A leucine in a loop of the target, pyridoxamine 5'-phosphate oxidase from Actinophytocola, marked the site: a hydrophobic side chain with arginines just before it and an aspartate just after. The binder was an antibody Fv, numbered here sequentially along each chain. All structures and effects were computed, and none was measured by experiment.

Target sequence: MRGGPRRLAELTRPESLRLLDQVLIGRIVYTVRALPVITPVCHLVDDGTVVVRTHVGSDCAGAVVAYHADRIEDDRRTGWSVTVTGVARRVLDPAELVGYEQRLTPLVGAPSVDTIRIYPEIVTGYRLVDGSDRR

Starting binder: VH: QVQLVQSGAEVKKPGASVKVSCKAFGYTFTDHFIHWVRQAPGQGLEWVGWINPKNGSTNYAQKFQGRVTMTRDTSISTAYMELSRLRSDDTAVYYCARSDRFPYHIDIWGQGTMVTVSS VL: DIQMTQSPSSVSASVGDRVTIACRASESVKLFVNWYQQRPGKAPQLLIYAASMLQSGVPSRFSGSGSGTDFTLTINSLQPEDFATYYCQQDQSLPFTFGGGTKLEIK

Co-folded model of the target and the binder:
Amino acid sequence: MRGGPRRLAELTRPESLRLLDQVLIGRIVYTVRALPVITPVCHLVDDGTVVVRTHVGSDCAGAVVAYHADRIEDDRRTGWSVTVTGVARRVLDPAELVGYEQRLTPLVGAPSVDTIRIYPEIVTGYRLVDGSDRR
Amino acid sequence: QVQLVQSGAEVKKPGASVKVSCKAFGYTFTDHFIHWVRQAPGQGLEWVGWINPKNGSTNYAQKFQGRVTMTRDTSISTAYMELSRLRSDDTAVYYCARSDRFPYHIDIWGQGTMVTVSS
Amino acid sequence: DIQMTQSPSSVSASVGDRVTIACRASESVKLFVNWYQQRPGKAPQLLIYAASMLQSGVPSRFSGSGSGTDFTLTINSLQPEDFATYYCQQDQSLPFTFGGGTKLEIK
Repeated sequence: MRGGPRRLAELTRPESLRLLDQVLIGRIVYTVRALPVITPVCHLVDDGTVVVRTHVGSDCAGAVVAYHADRIEDDRRTGWSVTVTGVARRVLDPAELVGYEQRLTPLVGAPSVDTIRIYPEIVTGYRLVDGSDRR
Repeated sequence: QVQLVQSGAEVKKPGASVKVSCKAFGYTFTDHFIHWVRQAPGQGLEWVGWINPKNGSTNYAQKFQGRVTMTRDTSISTAYMELSRLRSDDTAVYYCARSDRFPYHIDIWGQGTMVTVSS
Repeated sequence: DIQMTQSPSSVSASVGDRVTIACRASESVKLFVNWYQQRPGKAPQLLIYAASMLQSGVPSRFSGSGSGTDFTLTINSLQPEDFATYYCQQDQSLPFTFGGGTKLEIK
């Protein structure tokens, strides 16, 4: 379906987190020596936080990171985009670690994989809709 | 108001055990970790360990492994710390304190329980 | 275990003074240092978390800074209720550890 330019419709925080939870893979955005780095990871949304298991935990833990996922159809050019921003920290509770290890497979296999929680302080979400669509 | 209320002072002989209680008020007990922190007379603060009241999971500082047991009873919003094989250098005020569920930022402290170990 | 070293161990100051207290970690704790105030005979109270974040209800004359291994607590314009012992604490990794304390006394 082709039309004119797309329009951004702003999403609420609850809807943004719900959409984020509907996809398995996103991207963690962090900094190494002042340079932006983007790493694809698997995630889940739990208790209002984003949880990932990743090999880049040593670069992310203790930093403010962004986490992004989207579902935008190439030929329709519609869908949604969600970004959360917050501090990333290692999960410390052994019982939570066991639970997440069962629920979440790391996207990239590595000898050292951390379970990282991102607390969404800022949540930004939009839908891309047809510009003539008044929904 | 949010508060933690601990059991009263205890005097014990070396080799005995002590069990201190910590009852929570004003919040959902299972949503926050309970930490235990001790302070010997005139000394600083020492972290003993935590319990996650939701599932009973614990973590203890290595110094206390094998001598400390932390439990809870969610039906009465109460956490417990039991310390066994007491020595004179276990004489301290024992605090319970809560943190968030992640478990950072110990924010609310009980009034403390003095445990004195003397022959 | 991560050692937290505070300095000075004590300081004398007057109402209205500015005081800084230092805390050094034996290895990087990133931003994960908390500061507590303990008045004589009382339980500790949280002042600062995550190195610089002011706990709700804490006066703005308290501030924290630092990252990695070196952290400071600053008290601007001391009030009578600020004479207490101050502790830093790391929650980066287990076991959590406290500094030895800094006793702030009235001059």

In the starting model, heavy-chain W50, P103 and Y104 and light-chain F96 surrounded that leucine, target L92. Target R89 lay against heavy-chain Y104 and light-chain F32 and paired with light-chain D91. Each mutant was compared with the baseline, the best design up to that point.

## Mutant 1

The sequence containing heavy-chain R to N at position 101 and light-chain L to N at position 31 was predicted to bind more loosely. Heavy-chain R101 had formed a salt bridge and a backbone hydrogen bond with target D47, while light-chain L31 only grazed target G62. Losing the charge pair was a plausible cause, but the mutant could not be placed reliably, and neither substitution was tested alone.

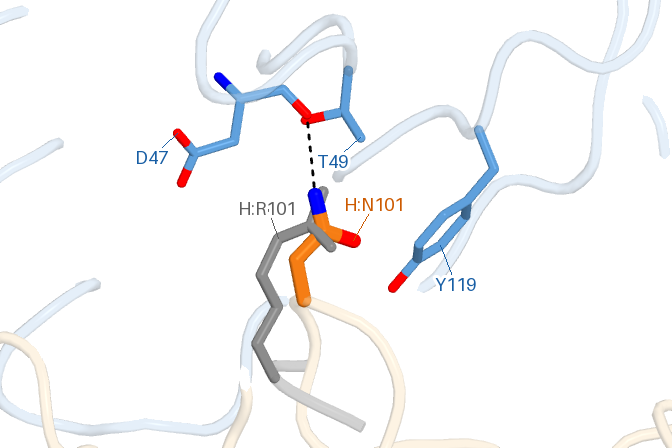
Heavy-chain R to N at position 101, with the old side chain gray, the new one orange, and target D47, T49 and Y119 blue. Here and below, any dashes link polar atoms that lie close in one sampled model; only those that persist from model to model count as bonds in the text.

## Mutant 2

Heavy-chain P to M at position 103, placed in the baseline, shifted predicted binding very favorably and was carried forward. Proline had rested on target L92, whereas methionine reached target V87, suggesting that a longer, flexible hydrophobic side chain suited this strand. Heavy-chain Y104 moved its hydrogen bond from the backbone of target R90 to that of L92. The gain came despite heavy-chain W50 leaving target L92 and heavy-chain D31 approaching the like-charged target D47.

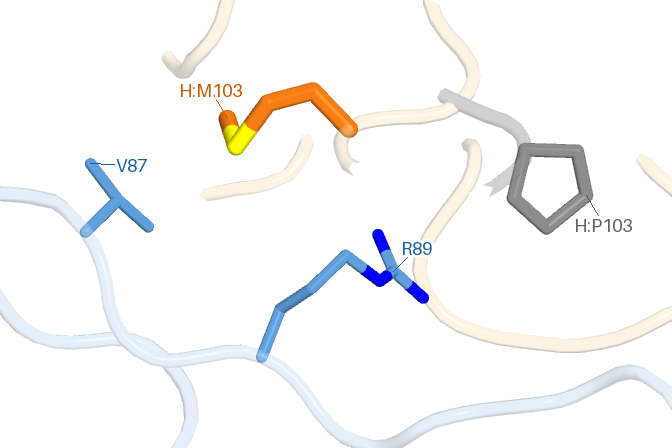
Heavy-chain P to M at position 103 near target V87 and R89, with the old binder laid onto the new pose.

## Mutant 3

For heavy-chain F to D at position 102 and Y to D at position 104, the consequence was far worse predicted binding. F102 had covered target D47, T49 and Y119, and Y104 had covered target R89 and L92. No dependable model of the complex emerged. Removing both rings probably cost packing and may have brought negative charge near target D47.

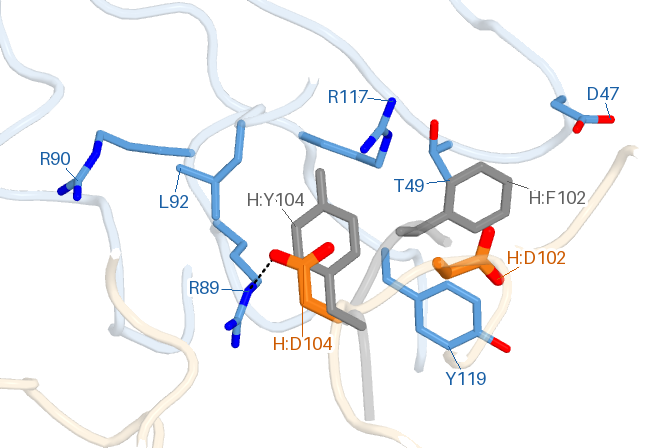
Heavy-chain F to D at position 102 and Y to D at position 104, with target D47, T49, R89, L92 and Y119.

## Mutant 4

Predicted binding by the variant with light-chain L to I at position 31 and Q to N at position 92 surpassed that of the baseline, and both were kept. L31 had only skimmed target G62, A63 and V64, while the beta-branched isoleucine settled against target V87. N92 lacked the backbone hydrogen bond that Q92 had made to target R89, but heavy-chain M103 gained contact with that arginine. Closer hydrophobic packing may have explained the pair's advantage.

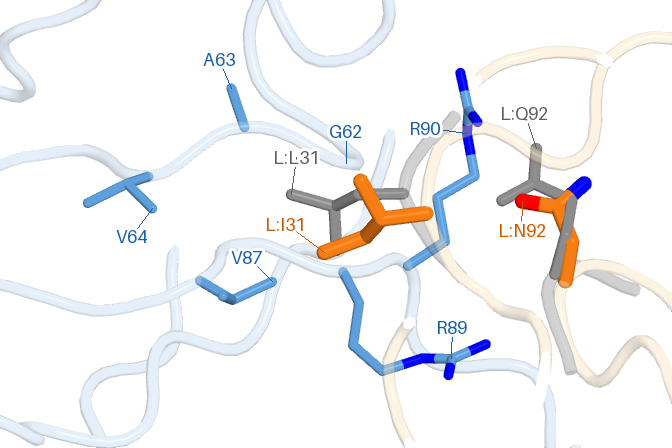
Light-chain L to I at position 31 and Q to N at position 92, with target G62, V87 and R89.

## Mutant 5

The sequence containing light-chain F to W at position 32 bound about as tightly in the prediction, so the baseline stood. The larger ring kept phenylalanine's contacts with target G62 and R89 but not V87. Light-chain K30 also lost target A61 and G62, and heavy-chain M103 lost target R89, without evident cost.

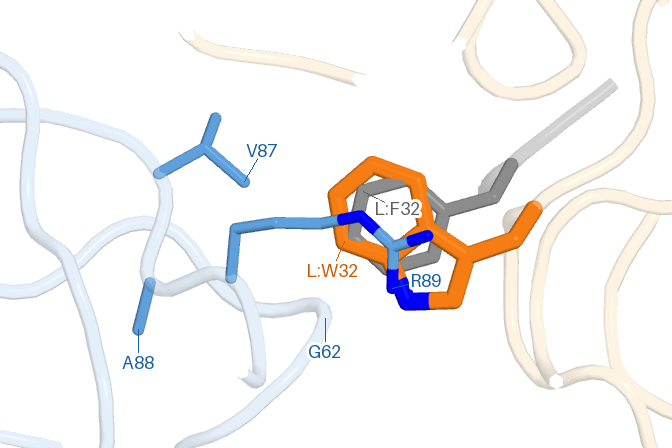
Light-chain F to W at position 32, beside target G62, V87, A88 and R89.

## Mutant 6

Light-chain L to F at position 94 left predicted binding where it was. Both side chains lay against target L92, and the aromatic ring apparently added nothing useful to that hydrophobic contact.

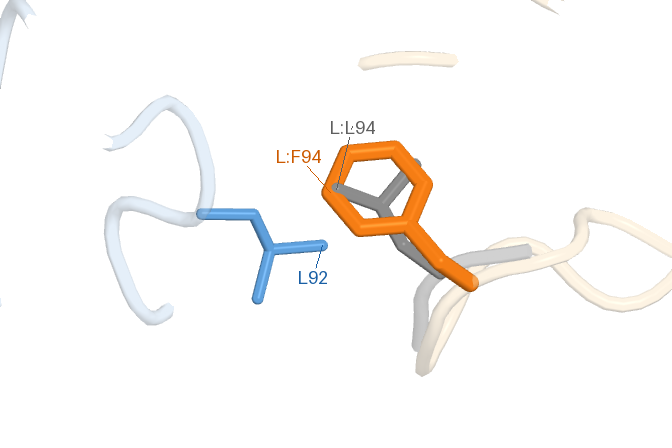
Light-chain L to F at position 94, beside target L92.

## Mutant 7

With heavy-chain Y to F at position 104, predicted binding worsened. The ring still met target R89 and L92, but the hydrogen bond to the L92 backbone disappeared with the hydroxyl. That bond probably mattered, since new contacts from heavy-chain N55 to target D93 and heavy-chain F102 to target R117 did not compensate.

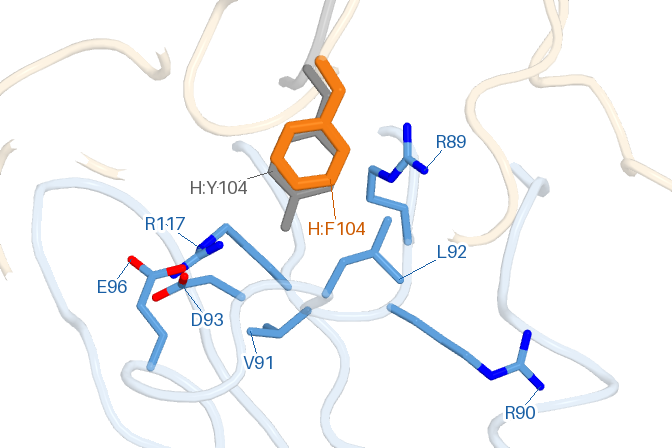
Heavy-chain Y to F at position 104, among target R89, R90, L92 and D93.

## Mutant 8

Computed binding with heavy-chain N to Y at position 55 and light-chain F to W at position 32 resembled that of the baseline. Tyrosine leaned on target A95, which asparagine had hardly reached, and tryptophan this time retained target G62, V87 and R89. Light-chain K30 and heavy-chain M103 lost the same contacts as in mutant 5, perhaps offsetting the added packing.

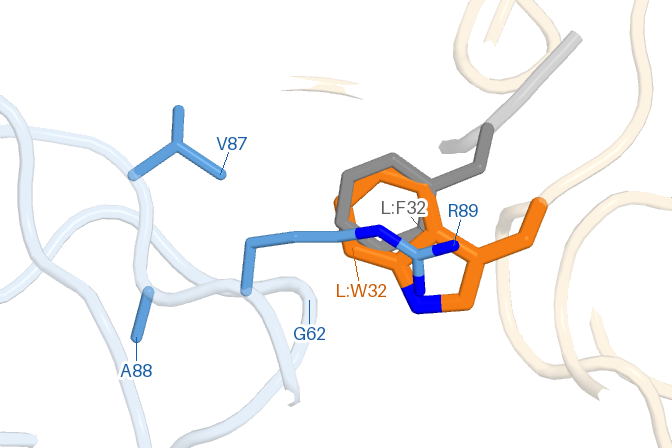
Light-chain F to W at position 32, with target G62, V87, A88 and R89.

## Mutant 9

The sequence containing light-chain K to W at position 30 and N to Y at position 92 was predicted to bind with roughly unchanged tightness. Tryptophan spread over target D59, A61 and G62, giving up lysine's hydrogen bond to the A61 backbone but removing a positive charge near target R90. Tyrosine, replacing a marginal contact, hydrogen-bonded to that arginine. These apparent gains brought no net benefit.

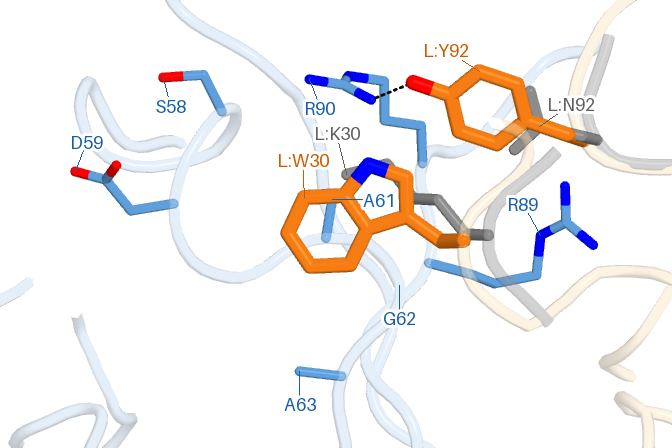
Light-chain K to W at position 30 and N to Y at position 92, with target D59, A61, G62 and R90.

## Mutant 10

Heavy-chain S to G at position 99 and light-chain S to D at position 93 shifted predicted binding favorably, and both entered the baseline. Light-chain S93 had merely brushed target L92, whereas the aspartate formed a salt bridge with target R90. Position 99 made no stable contact either way, though glycine might have helped its loop adjust, so the credit could not be divided.

Heavy-chain N55, F102 and M103 gained contacts with target D93, R117 and V87, respectively. Light-chain K30 left target A61 and G62, and light-chain D91 lost its salt bridge to target R89.

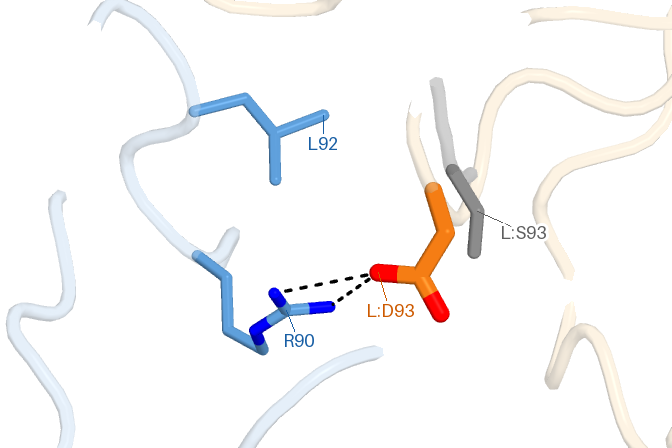
Light-chain S to D at position 93, beside target R90 and L92.

## Mutant 11

For light-chain D to M at position 91 and D to Q at position 93, the result was sharply worse predicted binding. Methionine preserved the backbone hydrogen bond to target R89, but glutamine lost the salt bridge to target R90. Stripping both negative charges from beside these arginines was the likely cause, and a new salt bridge between heavy-chain R101 and target E96 did not make up for it.

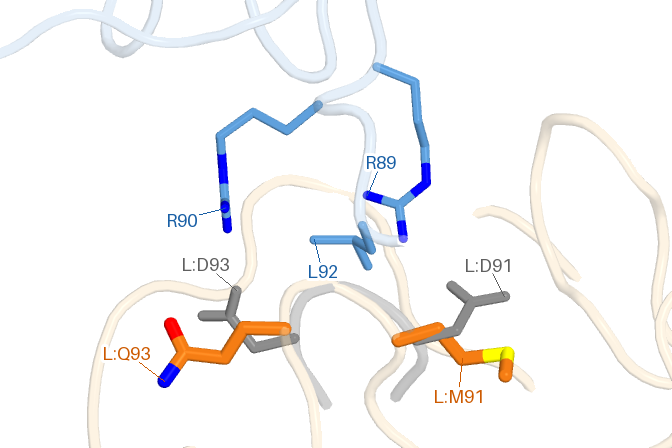
Light-chain D to M at position 91 and D to Q at position 93, with target R89, R90 and L92.

## Mutant 12

Modelled binding with heavy-chain F to R at position 33 and S to Y at position 57 trailed that of the baseline. Arginine replaced ring packing on target D93 with salt bridges to target D93 and E96. Tyrosine exchanged serine's hydrogen bond to target D93 for contact with target A95. The heavy-chain contacts gained in mutant 10 also vanished, and together the losses seemed to outweigh the new charge pairs.

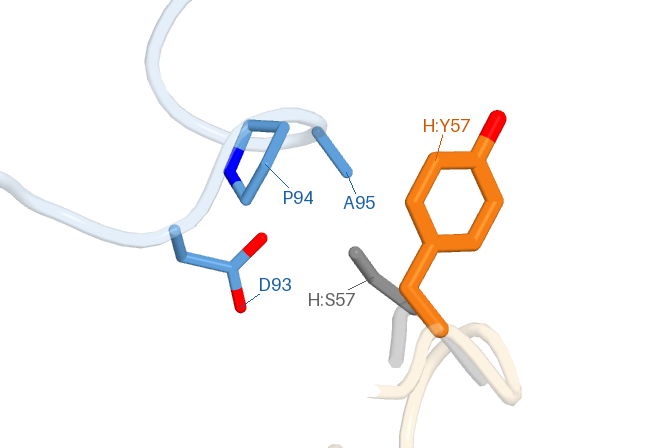
Heavy-chain S to Y at position 57, near target D93, P94 and A95.

## Mutant 13

The sequence containing heavy-chain N to S at position 59 and light-chain K to H at position 30 was expected to bind about as tightly as the baseline. Serine just reached target P94, where asparagine had made no lasting contact. Histidine lay on target A61 and G62 instead of bonding to the target S58 backbone. Heavy-chain S57 gained a bond to the target A95 backbone while heavy-chain M103 lost target R89, an apparently even exchange.

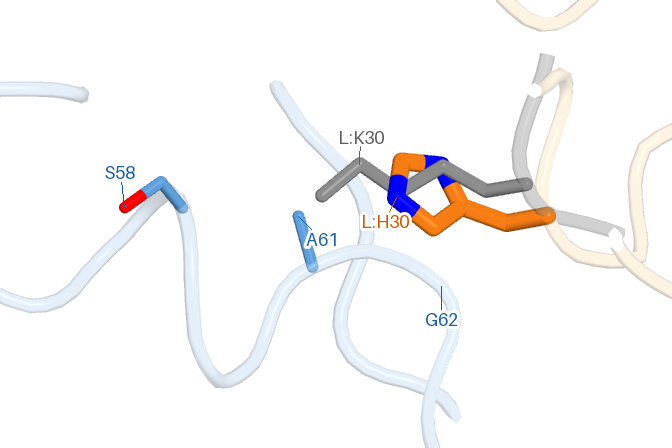
Light-chain K to H at position 30, near target S58, A61 and G62.

## Mutant 14

Light-chain F to L at position 96 left computed binding essentially where it was. The smaller side chain no longer held target L92, and heavy-chain N55 lost its bond to target D93. Light-chain D91 regained its salt bridge with target R89, which may have compensated.

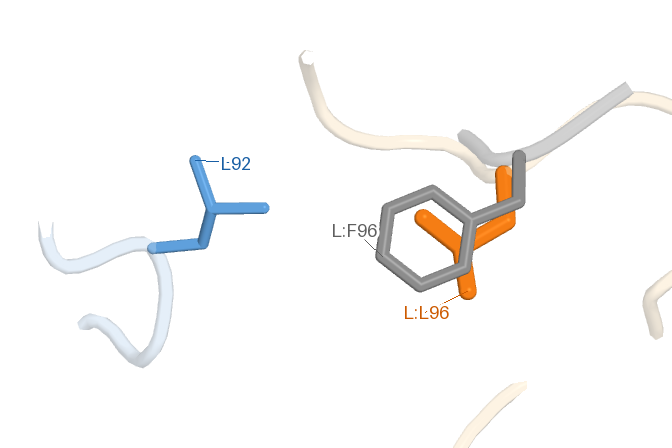
Light-chain F to L at position 96, beside target L92.

## Mutant 15

With heavy-chain W to K at position 50, modelled binding worsened. Tryptophan lay against target L92 in this baseline, whereas lysine formed a salt bridge with target D93. Heavy-chain N55 and S57 lost their hydrogen bonds to that aspartate, and heavy-chain M103 lost target R89. The charge pair appeared to be a poor replacement for packing and neutral hydrogen bonds.

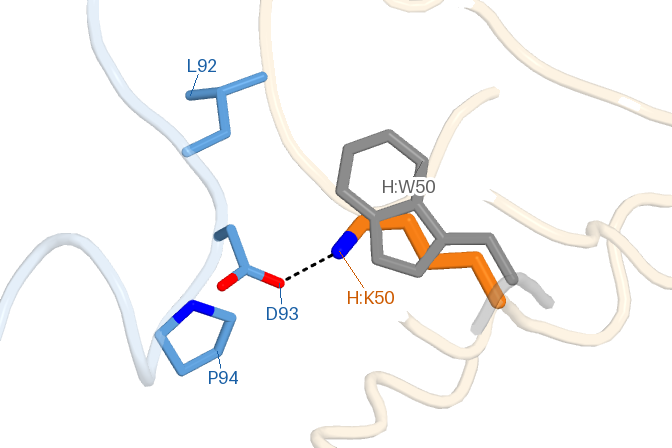
Heavy-chain W to K at position 50, with target L92, D93 and P94.

## Mutant 16

Predicted binding with light-chain F to M at position 32 and N to D at position 92 was close to that of the baseline. Methionine kept target G62 and R89 but lost V87, while aspartate retained a backbone hydrogen bond to target R90 and added one to R89. Heavy-chain M103 left target R89, possibly balanced by heavy-chain N55 meeting target A95 and light-chain K30 returning to target A61 and G62.

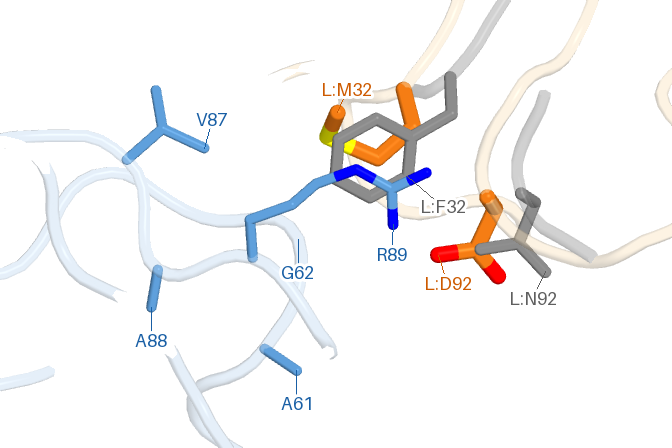
Light-chain F to M at position 32 and N to D at position 92, with target G62, V87 and R89.

## Mutant 17

The sequence containing heavy-chain F to V at position 33 and light-chain F to L at position 32 bound with similar predicted tightness. Valine lost the ring's contact with target D93, and leucine held target G62 and R89 without V87. New contacts may have filled in: heavy-chain N52 and N55 met target D93 and A95, respectively, and light-chain K30 bonded to the target A61 backbone.

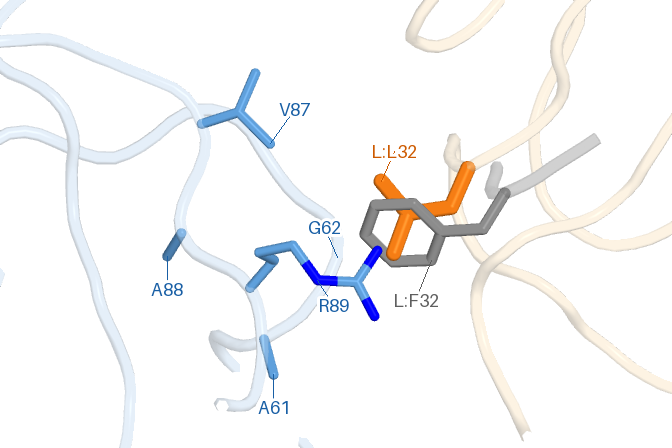
Light-chain F to L at position 32, with target A61, G62, V87 and R89.

## Final design and the target's preferences

Mutant 10 was the best design overall, with a confidently modelled interface and far better predicted binding than the start. It carried heavy-chain G99 and M103 and light-chain I31, N92 and D93.

Final binder: VH: QVQLVQSGAEVKKPGASVKVSCKAFGYTFTDHFIHWVRQAPGQGLEWVGWINPKNGSTNYAQKFQGRVTMTRDTSISTAYMELSRLRSDDTAVYYCARGDRFMYHIDIWGQGTMVTVSS VL: DIQMTQSPSSVSASVGDRVTIACRASESVKIFVNWYQQRPGKAPQLLIYAASMLQSGVPSRFSGSGSGTDFTLTINSLQPEDFATYYCQQDNDLPFTFGGGTKLEIK

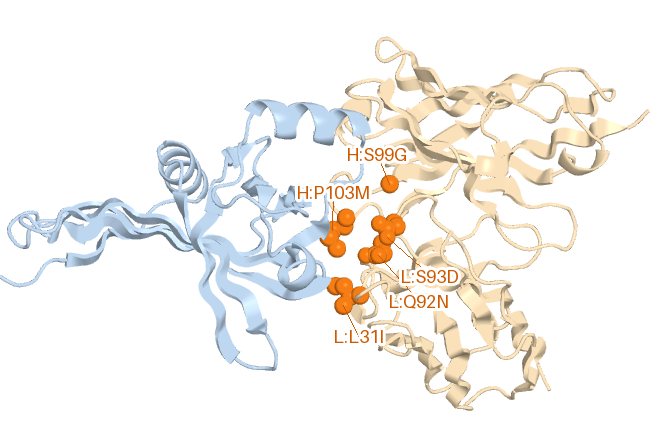
The whole final complex, with the target pale blue, the binder pale orange, and side chains that differ from the start as orange spheres.

The predictions favored hydrophobic cover over target V87, R89 and L92. Single substitutions supported heavy-chain methionine at 103, tryptophan at 50 and tyrosine at 104, whose hydroxyl could reach the target backbone. Paired substitutions, with less certainty, supported light-chain I31, an aromatic heavy-chain F102 against target T49, R117 and Y119, and complementary charges: light-chain D91 and D93 near target R89 and R90, and heavy-chain R101 at target D47. Around target D93, the models favored the neutral hydrogen-bonding side chains of heavy-chain N52, N55 and S57.

Light-chain positions 32, 94 and 96 tolerated the other hydrophobic residues tried, and position 30 accepted rings, all without predicted gain. The changes to avoid, by these predictions, were replacing the heavy-chain rings at 102 and 104 with acids, removing the Y104 hydroxyl, neutralizing the charged partners of the target's arginines or D47, and trading aromatic packing for a salt bridge to target D93.